# Designing a minibinder against a TusA family sulfurtransferase

Our target is a sulfurtransferase TusA family protein from Paracoccaceae.

Target sequence: MLYDHHLDVKGALCPIPVIKAKKVLAKMSNGQRLLVETSDPVAQLDIPHMCQQFGFTLLEVEEVGGGHTFLVQK

Starting binder: QKKREKYERIFREMRRILKELREKYGLEEFDESLDSARSEEELLGFILDIILRVEDMDEEPAEIAIKFYREMAEIIREQ

Predicted starting complex, target first:
């Protein structure tokens, strides 16, 4: 996967993963991609909701090692 | 019944936090969304919207919102 930034929040519980992802995305340039690695299953609600609310594009969701990764485009 | 009591308490506390945020940051658009929430997932999304909009909230409002977000997330995990 092509991404410009990477955020590893495996082990963090909600809402920490989405808070950190939002902070990283706020500093990114439009069109850049962030790969977010999570282990909390609630991230499957949080990350898509953030994307919908702030107009980010959720390009991919993959199940990896018991958690999920999210590819988010600003 | 326990679920309903938790939901009602969380809803009441979120209304209080919204009032504080409206006065501090002018976030009046959230009132309508809170009144329209009909499910645990919708309320969770609403709580998250508050947290994400005020990333640098002072400790008390942010901590309260995070506390109730986690309580609601546990309700969802039990489903």
């Amino acid at each position: 996967m092509l991404y410009d930034h990477h955020l590893d929040v495996k082990g963090a519980l909600c809402p920490i993963p989405v808070i950190k992802a939002k902070k990283v995305l706020a500093k990114m340039s439009n069109g850049q991609r962030l790969l977010v690695e999570t282990s909390d299953p609630v991230a499957q609600l949080d990350i898509p909701h953030m994307c919908q609310q702030f107009g980010f594009t959720l390009l991919e969701v993959e199940e990896v090692g018991g958690g999920h990764t999210f590819l988010v485009q600003k | 019944q326990k679920k309903r009591e938790k939901y009602e308490r969380i809803f009441r506390e979120m209304r209080r936090i919204l009032k504080e945020l409206r006065e501090k940051y002018g976030l009046e658009e959230f009132d309508e969304s809170l009144d329209s929430a009909r499910s645990e997932e919708e309320l969770l999304g609403f709580i998250l919207d508050i947290i994400l909009r005020v990333e640098d909230m002072d400790e008390e409002p942010a901590e309260i919102a995070i506390k109730f977000y986690r309580e609601m997330a546990e309700i969802i995990r039990e489903q």

Every structure and every effect on binding described here is a computed prediction, not a measurement.

## Helix 3 and the loop after it

We begin with Gly45→Asn and Asp49→Ser, in the binder's third helix, and predicted binding is much stronger. Asn45 keeps the backbone hydrogen bond to target His49 and also rests against that residue, which glycine did not. Ser49 gives up the aspartate's close packing, but still hydrogen-bonds to His49 and adds a backbone hydrogen bond with target Gln53. A snugger fit around the histidine may be the reason, though we cannot divide the credit. This design becomes the parent, on which further mutations are made.

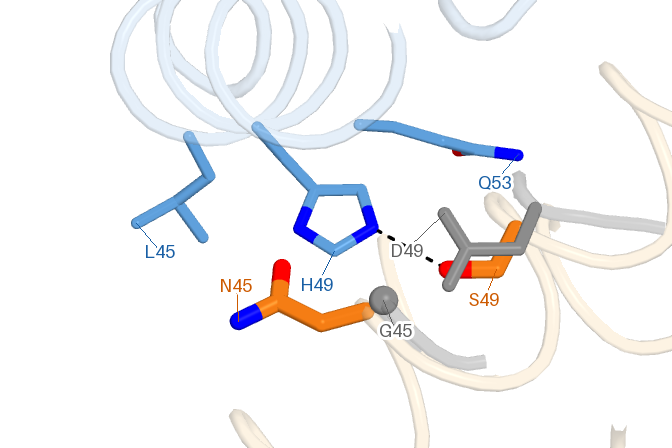
Gly45→Asn and Asp49→Ser near target Leu45, His49 and Gln53, with old side chains in gray, new ones in orange and target residues in blue. Only one of the repeated predictions is pictured each time, with dashes for its possible hydrogen bonds; some don't hold up in repeat predictions, and the text doesn't count them.

Trial 2 combines Glu55→Met, in the loop, with Ile76→Leu, in helix 4, and predicted affinity is essentially unchanged. Glu55 forms salt bridges with target Lys22 and Lys23; methionine instead lies along those lysines and target Ile19. Lysine has a greasy stem, so packing may make up for the lost charge pairing. Leu76 draws back from target Leu45. We keep the parent.

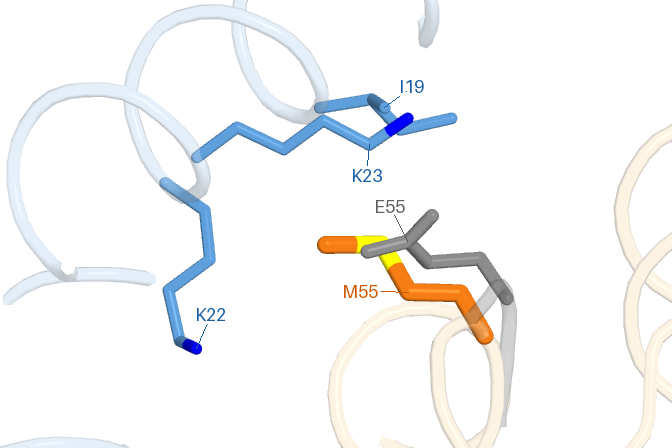
Glu55→Met beside target Ile19, Lys22 and Lys23.

With Arg53→Asn in helix 3 and Glu55→Gln, computed binding goes down sharply. Binder residue 53 only grazes target Gln53 either way. Glutamine at 55 loses the salt bridges without supplying methionine's packing, a plausible cause, and the binder's Ser49 and Leu52 each lose a backbone hydrogen bond.

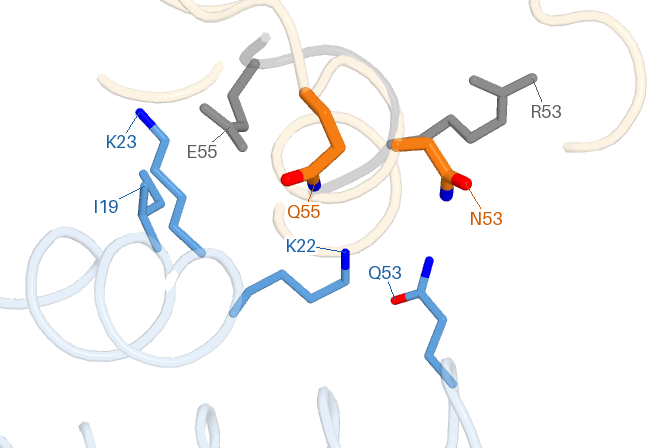
Arg53→Asn and Glu55→Gln with target Ile19, Lys22, Lys23 and Gln53.

Pair Glu55→Met with its loop neighbor Asp56→Gln, and predicted binding stays about level. Methionine again trades salt bridges for nonpolar contact. Asp56 only brushes target Lys22, and glutamine makes no lasting contact, so little seems at stake there. The parent stands.

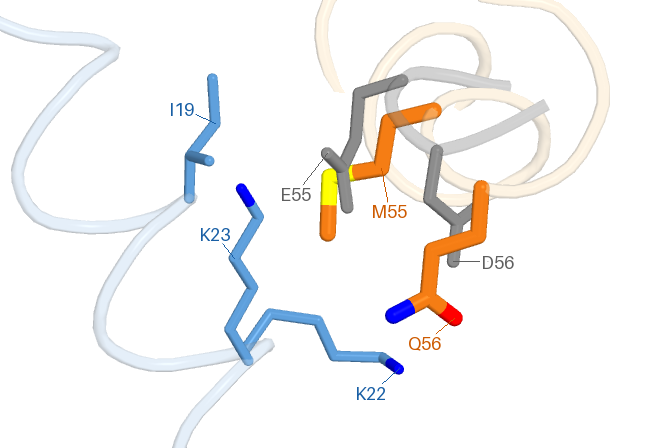
Glu55→Met and Asp56→Gln near target Ile19, Lys22 and Lys23.

## Helix 4 and the target's Cys14 loop

Trial 5, Tyr69→Arg with Ala73→His, is predicted to bind far worse. The binder's tyrosine lays its ring against target Cys14 and Pro15 while hydrogen-bonding to target Asp46. Arginine makes a salt bridge to Asp46 but abandons the loop. His73 reaches target Cys14 as well as Val42, while binder Arg77 slips off Val42. Charge pairing may be a poor substitute for the ring, or histidine may crowd a site suited to alanine.

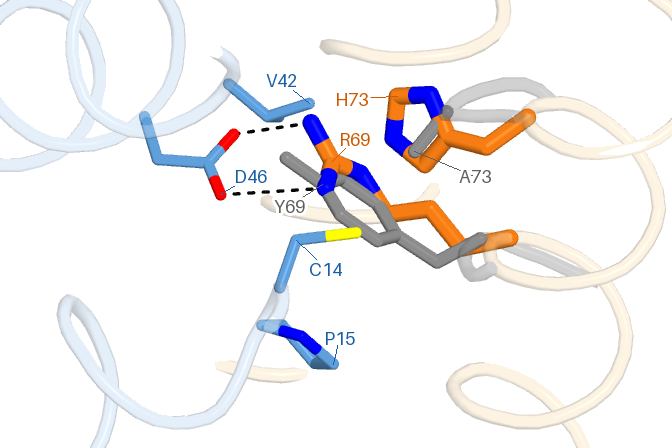
Tyr69→Arg and Ala73→His among target Cys14, Pro15, Val42 and Asp46.

## The nonpolar patch around target Val18

Next come Leu52→Phe in helix 3 and Arg70→Ile in helix 4, and predicted affinity is much lower. Leu52 nestles among target Val18, Ile19, Lys22, Met50 and Phe54. Phenylalanine keeps most of that company but loses Ile19 and the backbone hydrogen bond to Lys22, perhaps because a rigid ring sits differently. Ile70 skims less of the target's Cys14 loop than arginine does.

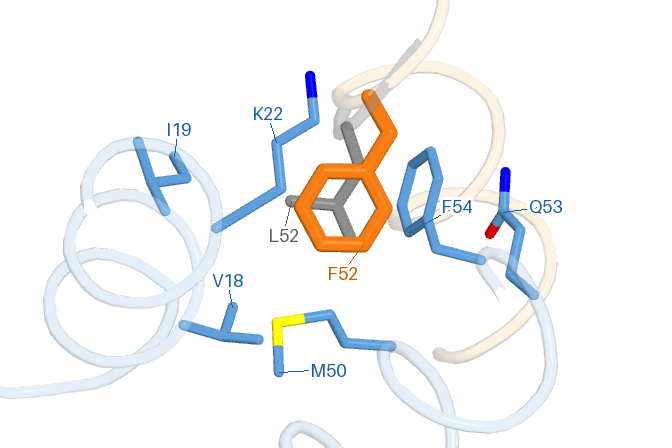
Leu52→Phe with target Val18, Ile19, Lys22, Met50, Gln53 and Phe54.

Leu52→Phe together with Arg77→Tyr, in helix 4, is predicted to weaken binding. Phenylalanine shows the same losses as before. Tyr77 stays on target Val42 but, being uncharged, cannot keep the salt bridge to target Asp40. Binder Arg70 settles closer to the target's loop, apparently without making up the difference.

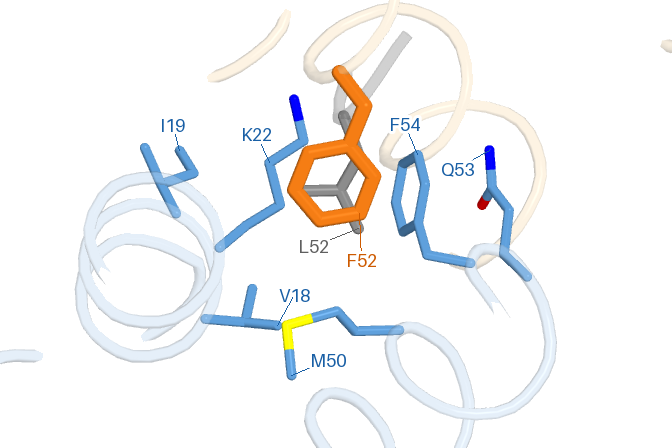
Leu52→Phe against target Val18, Ile19, Lys22, Met50 and Phe54.

In trial 8 we have Leu48→Met and Arg53→Ala, both in helix 3, and computed binding goes down steeply. Leu48 normally fits between target Val18, Asp46 and His49, whereas Arg53 hardly reaches the target. That casts suspicion on the methionine, but the complex cannot be modelled reliably, so we have no new contacts to read.

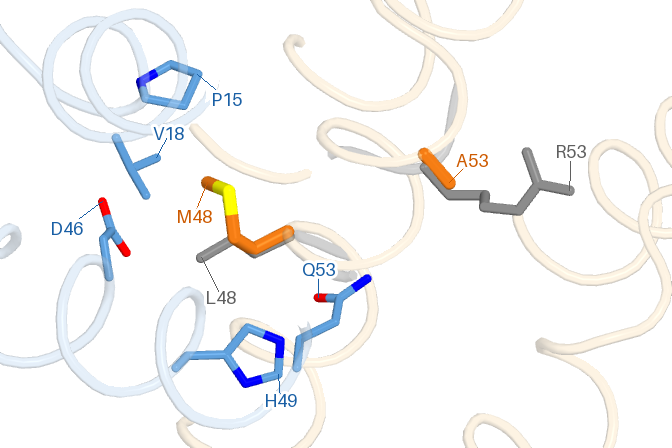
Leu48→Met and Arg53→Ala near target Val18, Asp46, His49 and Gln53.

For Leu48→Gln with Ala73→Met, predicted binding is far weaker. Once more, the binder's placement is uncertain. A polar amide may be unwelcome beside target Val18, and methionine may be too long for the space alanine fills against target Val42.

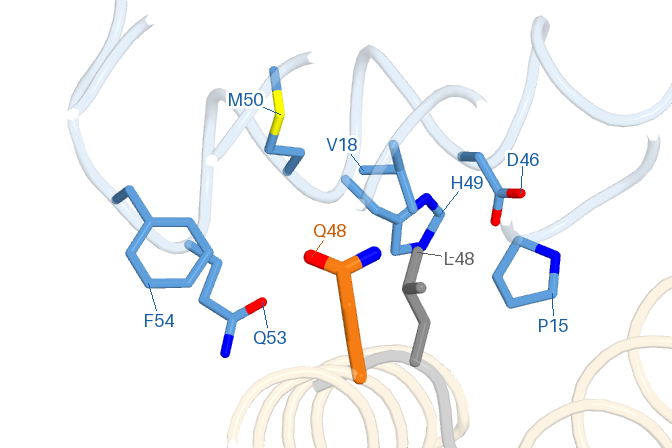
Leu48→Gln near target Pro15, Val18, Asp46 and His49.

Trial 10 makes Leu48→Ile and Ile51→Val, both in helix 3, and predicted affinity is much lower. Ile48 touches the same target residues as leucine, and Val51 still meets target Ile19, so the contacts don't explain the drop. Branching close to the backbone at 48, or lost bulk at 51, could matter.

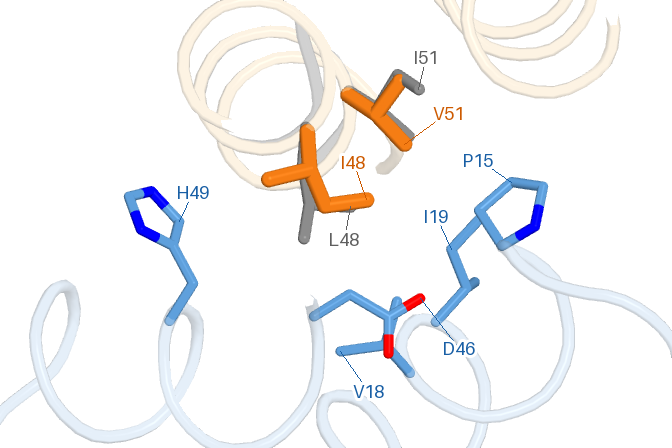
Leu48→Ile and Ile51→Val with target Val18, Ile19, Asp46 and His49.

## Across from target Asp40, Val42 and Asp46

Tyr69→Met with Arg77→Gln is predicted to weaken binding greatly. Met69 keeps only target Pro15, losing Cys14 and the hydrogen bond to Asp46. Gln77 stays against target Val42 but has no charge to offer Asp40. Both acidic target residues lose a partner, which probably contributes.

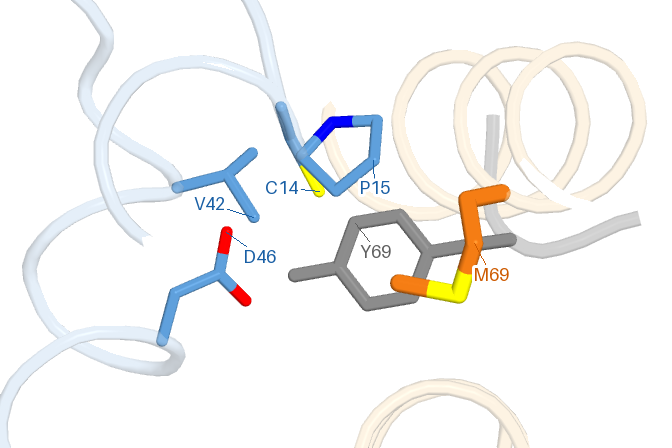
Tyr69→Met near target Cys14, Pro15, Val42 and Asp46.

The design carrying Leu48→Ile and Ala73→Pro is predicted to bind much worse. No trustworthy arrangement emerges to compare with the parent's contacts at target Val18 and Val42. Proline lacks the backbone NH a helix needs and may distort helix 4, but Ile48 is also under suspicion from trial 10.

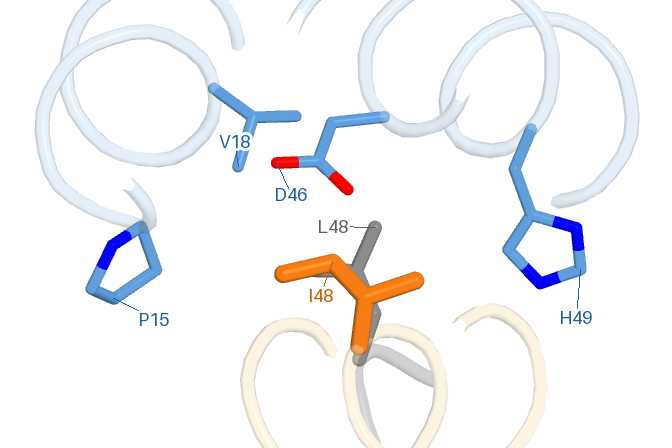
Leu48→Ile beside target Pro15, Val18, Asp46 and His49.

With Leu44→Met in helix 3 and Arg70→Tyr, computed binding goes down. Leu44 lightly touches target Val42 and Leu45, and methionine holds neither. Tyr70 leans on target Leu13, replacing arginine's loose reach from Leu13 to Ile16. These small shifts offer no clear explanation.

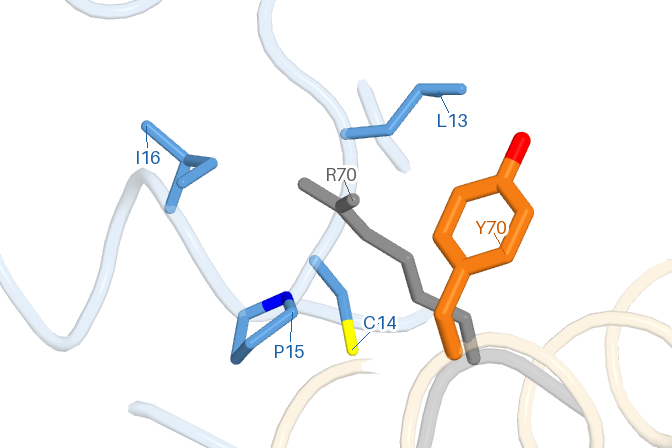
Arg70→Tyr beside target Leu13, Cys14, Pro15 and Ile16.

Trial 14 brings Arg70→Phe and Arg77→Ile, and predicted binding is much weaker. Phe70 gains firmer contact with target Leu13 and Pro15, but Ile77 loses both Asp40 and Val42 on the target. As in trials 7 and 11, losing the positive charge at 77 is a plausible cost.

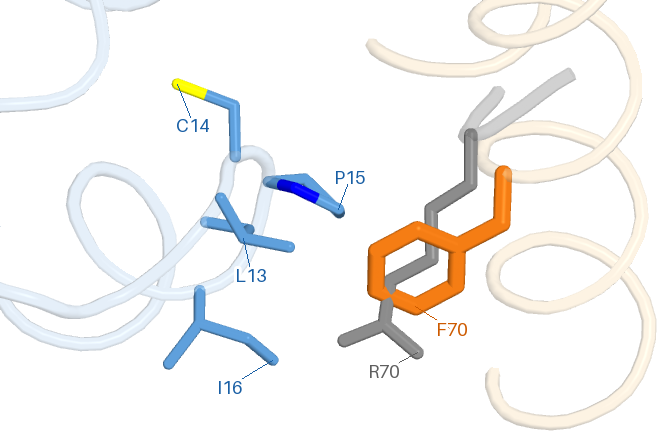
Arg70→Phe beside target Leu13, Cys14, Pro15 and Ile16.

## Around target Ile19 and Lys22

Leu52→Trp with Glu55→Ile is predicted to bind worse. Tryptophan reaches all of leucine's neighbors but loses the backbone hydrogen bond to target Lys22. Ile55 touches target Ile19 and leaves the lysines unpaired. Binder Asn45 and Ser49 also lose their hydrogen bonds, suggesting that the large ring nudges helix 3 out of place.

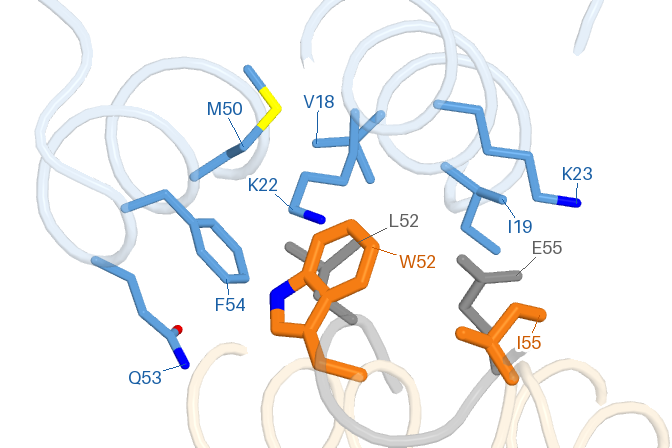
Leu52→Trp and Glu55→Ile with target Val18, Ile19, Lys22, Lys23, Met50 and Phe54.

For Leu52→Val and Glu55→Asp, predicted affinity is far lower. The modelled complex is too uncertain to give contacts. Both side chains are shorter, so valine may underfill leucine's nonpolar site and aspartate may fall short of the target's lysines.

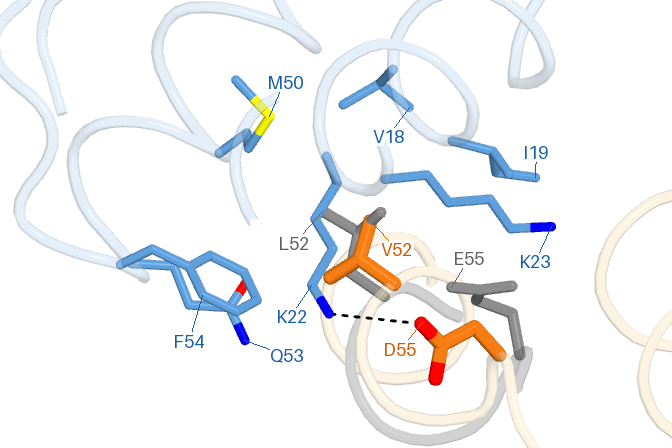
Leu52→Val and Glu55→Asp near target Val18, Ile19, Lys22, Lys23, Met50 and Phe54.

## The faces of helices 3 and 4

Trial 17, Tyr69→His with Arg77→Lys, is predicted to strengthen binding. His69 no longer presses against target Asp46 but still hydrogen-bonds to it, and its ring stays on target Cys14 and Pro15. Lys77 preserves the salt bridge to target Asp40 and the contact with Val42, and adds Pro41. Unlike the earlier replacements here, each retains the chemistry of the original, perhaps with a better fit. Both mutations carry forward into a new parent.

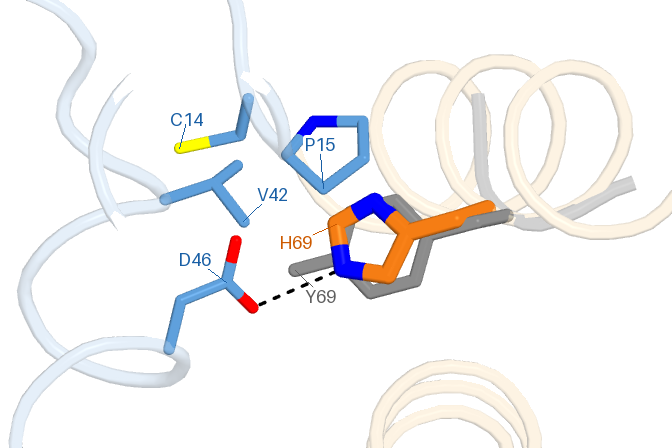
Tyr69→His among target Cys14, Pro15, Val42 and Asp46.

On that parent, Asn45→Leu and Ala65→Leu make computed binding go up. The binder's new Leu45 keeps the packing and backbone hydrogen bond at target His49 and now also meets the target's own Leu45, a natural nonpolar match. That may outweigh the loss of binder Glu55's salt bridge to target Lys23 and binder Leu52's hydrogen bond to target Lys22. Residue 65, in helix 4, has no persistent target contact before or after, though an indirect effect is possible. We keep both.

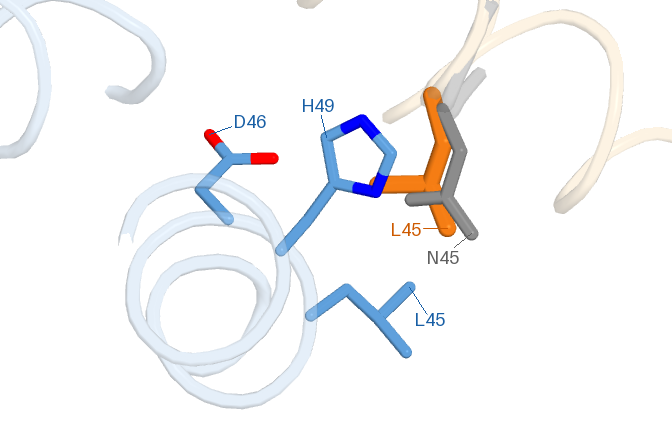
Asn45→Leu with target Leu45, Asp46 and His49.

## What this target wants

That design is the best overall. It carries Gly45→Leu, Asp49→Ser, Ala65→Leu, Tyr69→His and Arg77→Lys, its interface is modelled with confidence, and its predicted binding is far stronger than at the start.

Final binder: QKKREKYERIFREMRRILKELREKYGLEEFDESLDSARSEEELLLFILSIILRVEDMDEEPAEILIKFHREMAEIIKEQ

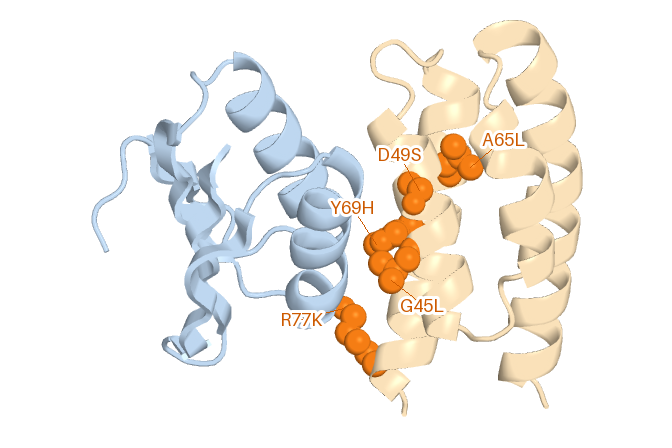
The final complex, with the target pale blue, the binder pale orange and side chains that differ from the start as orange spheres.

On the binder's helix 3, the predictions favor leucine at 45 against target Leu45 and His49, and a small hydrogen-bonding serine at 49. They favor leucines at 48 and 52 and isoleucine at 51, covering the nonpolar surface around target Val18 and Ile19. At binder position 55, glutamate pairs with target Lys22, and methionine appears tolerated.

On helix 4, they favor Ile66 kept against target Pro15 and Ile19, and a ring at 69 that covers target Cys14 and Pro15 while hydrogen-bonding to Asp46. They also favor arginine at 70 along the Cys14 loop, a small alanine at 73 against target Val42, and a positive charge at 77 for target Asp40.

Because the mutations come in pairs, the warnings about single positions are inferences. Still, the predictions argue against reshaping binder Leu48, enlarging or shrinking Leu52, losing the ring at 69, putting bulk or proline at 73, and neutralizing 77.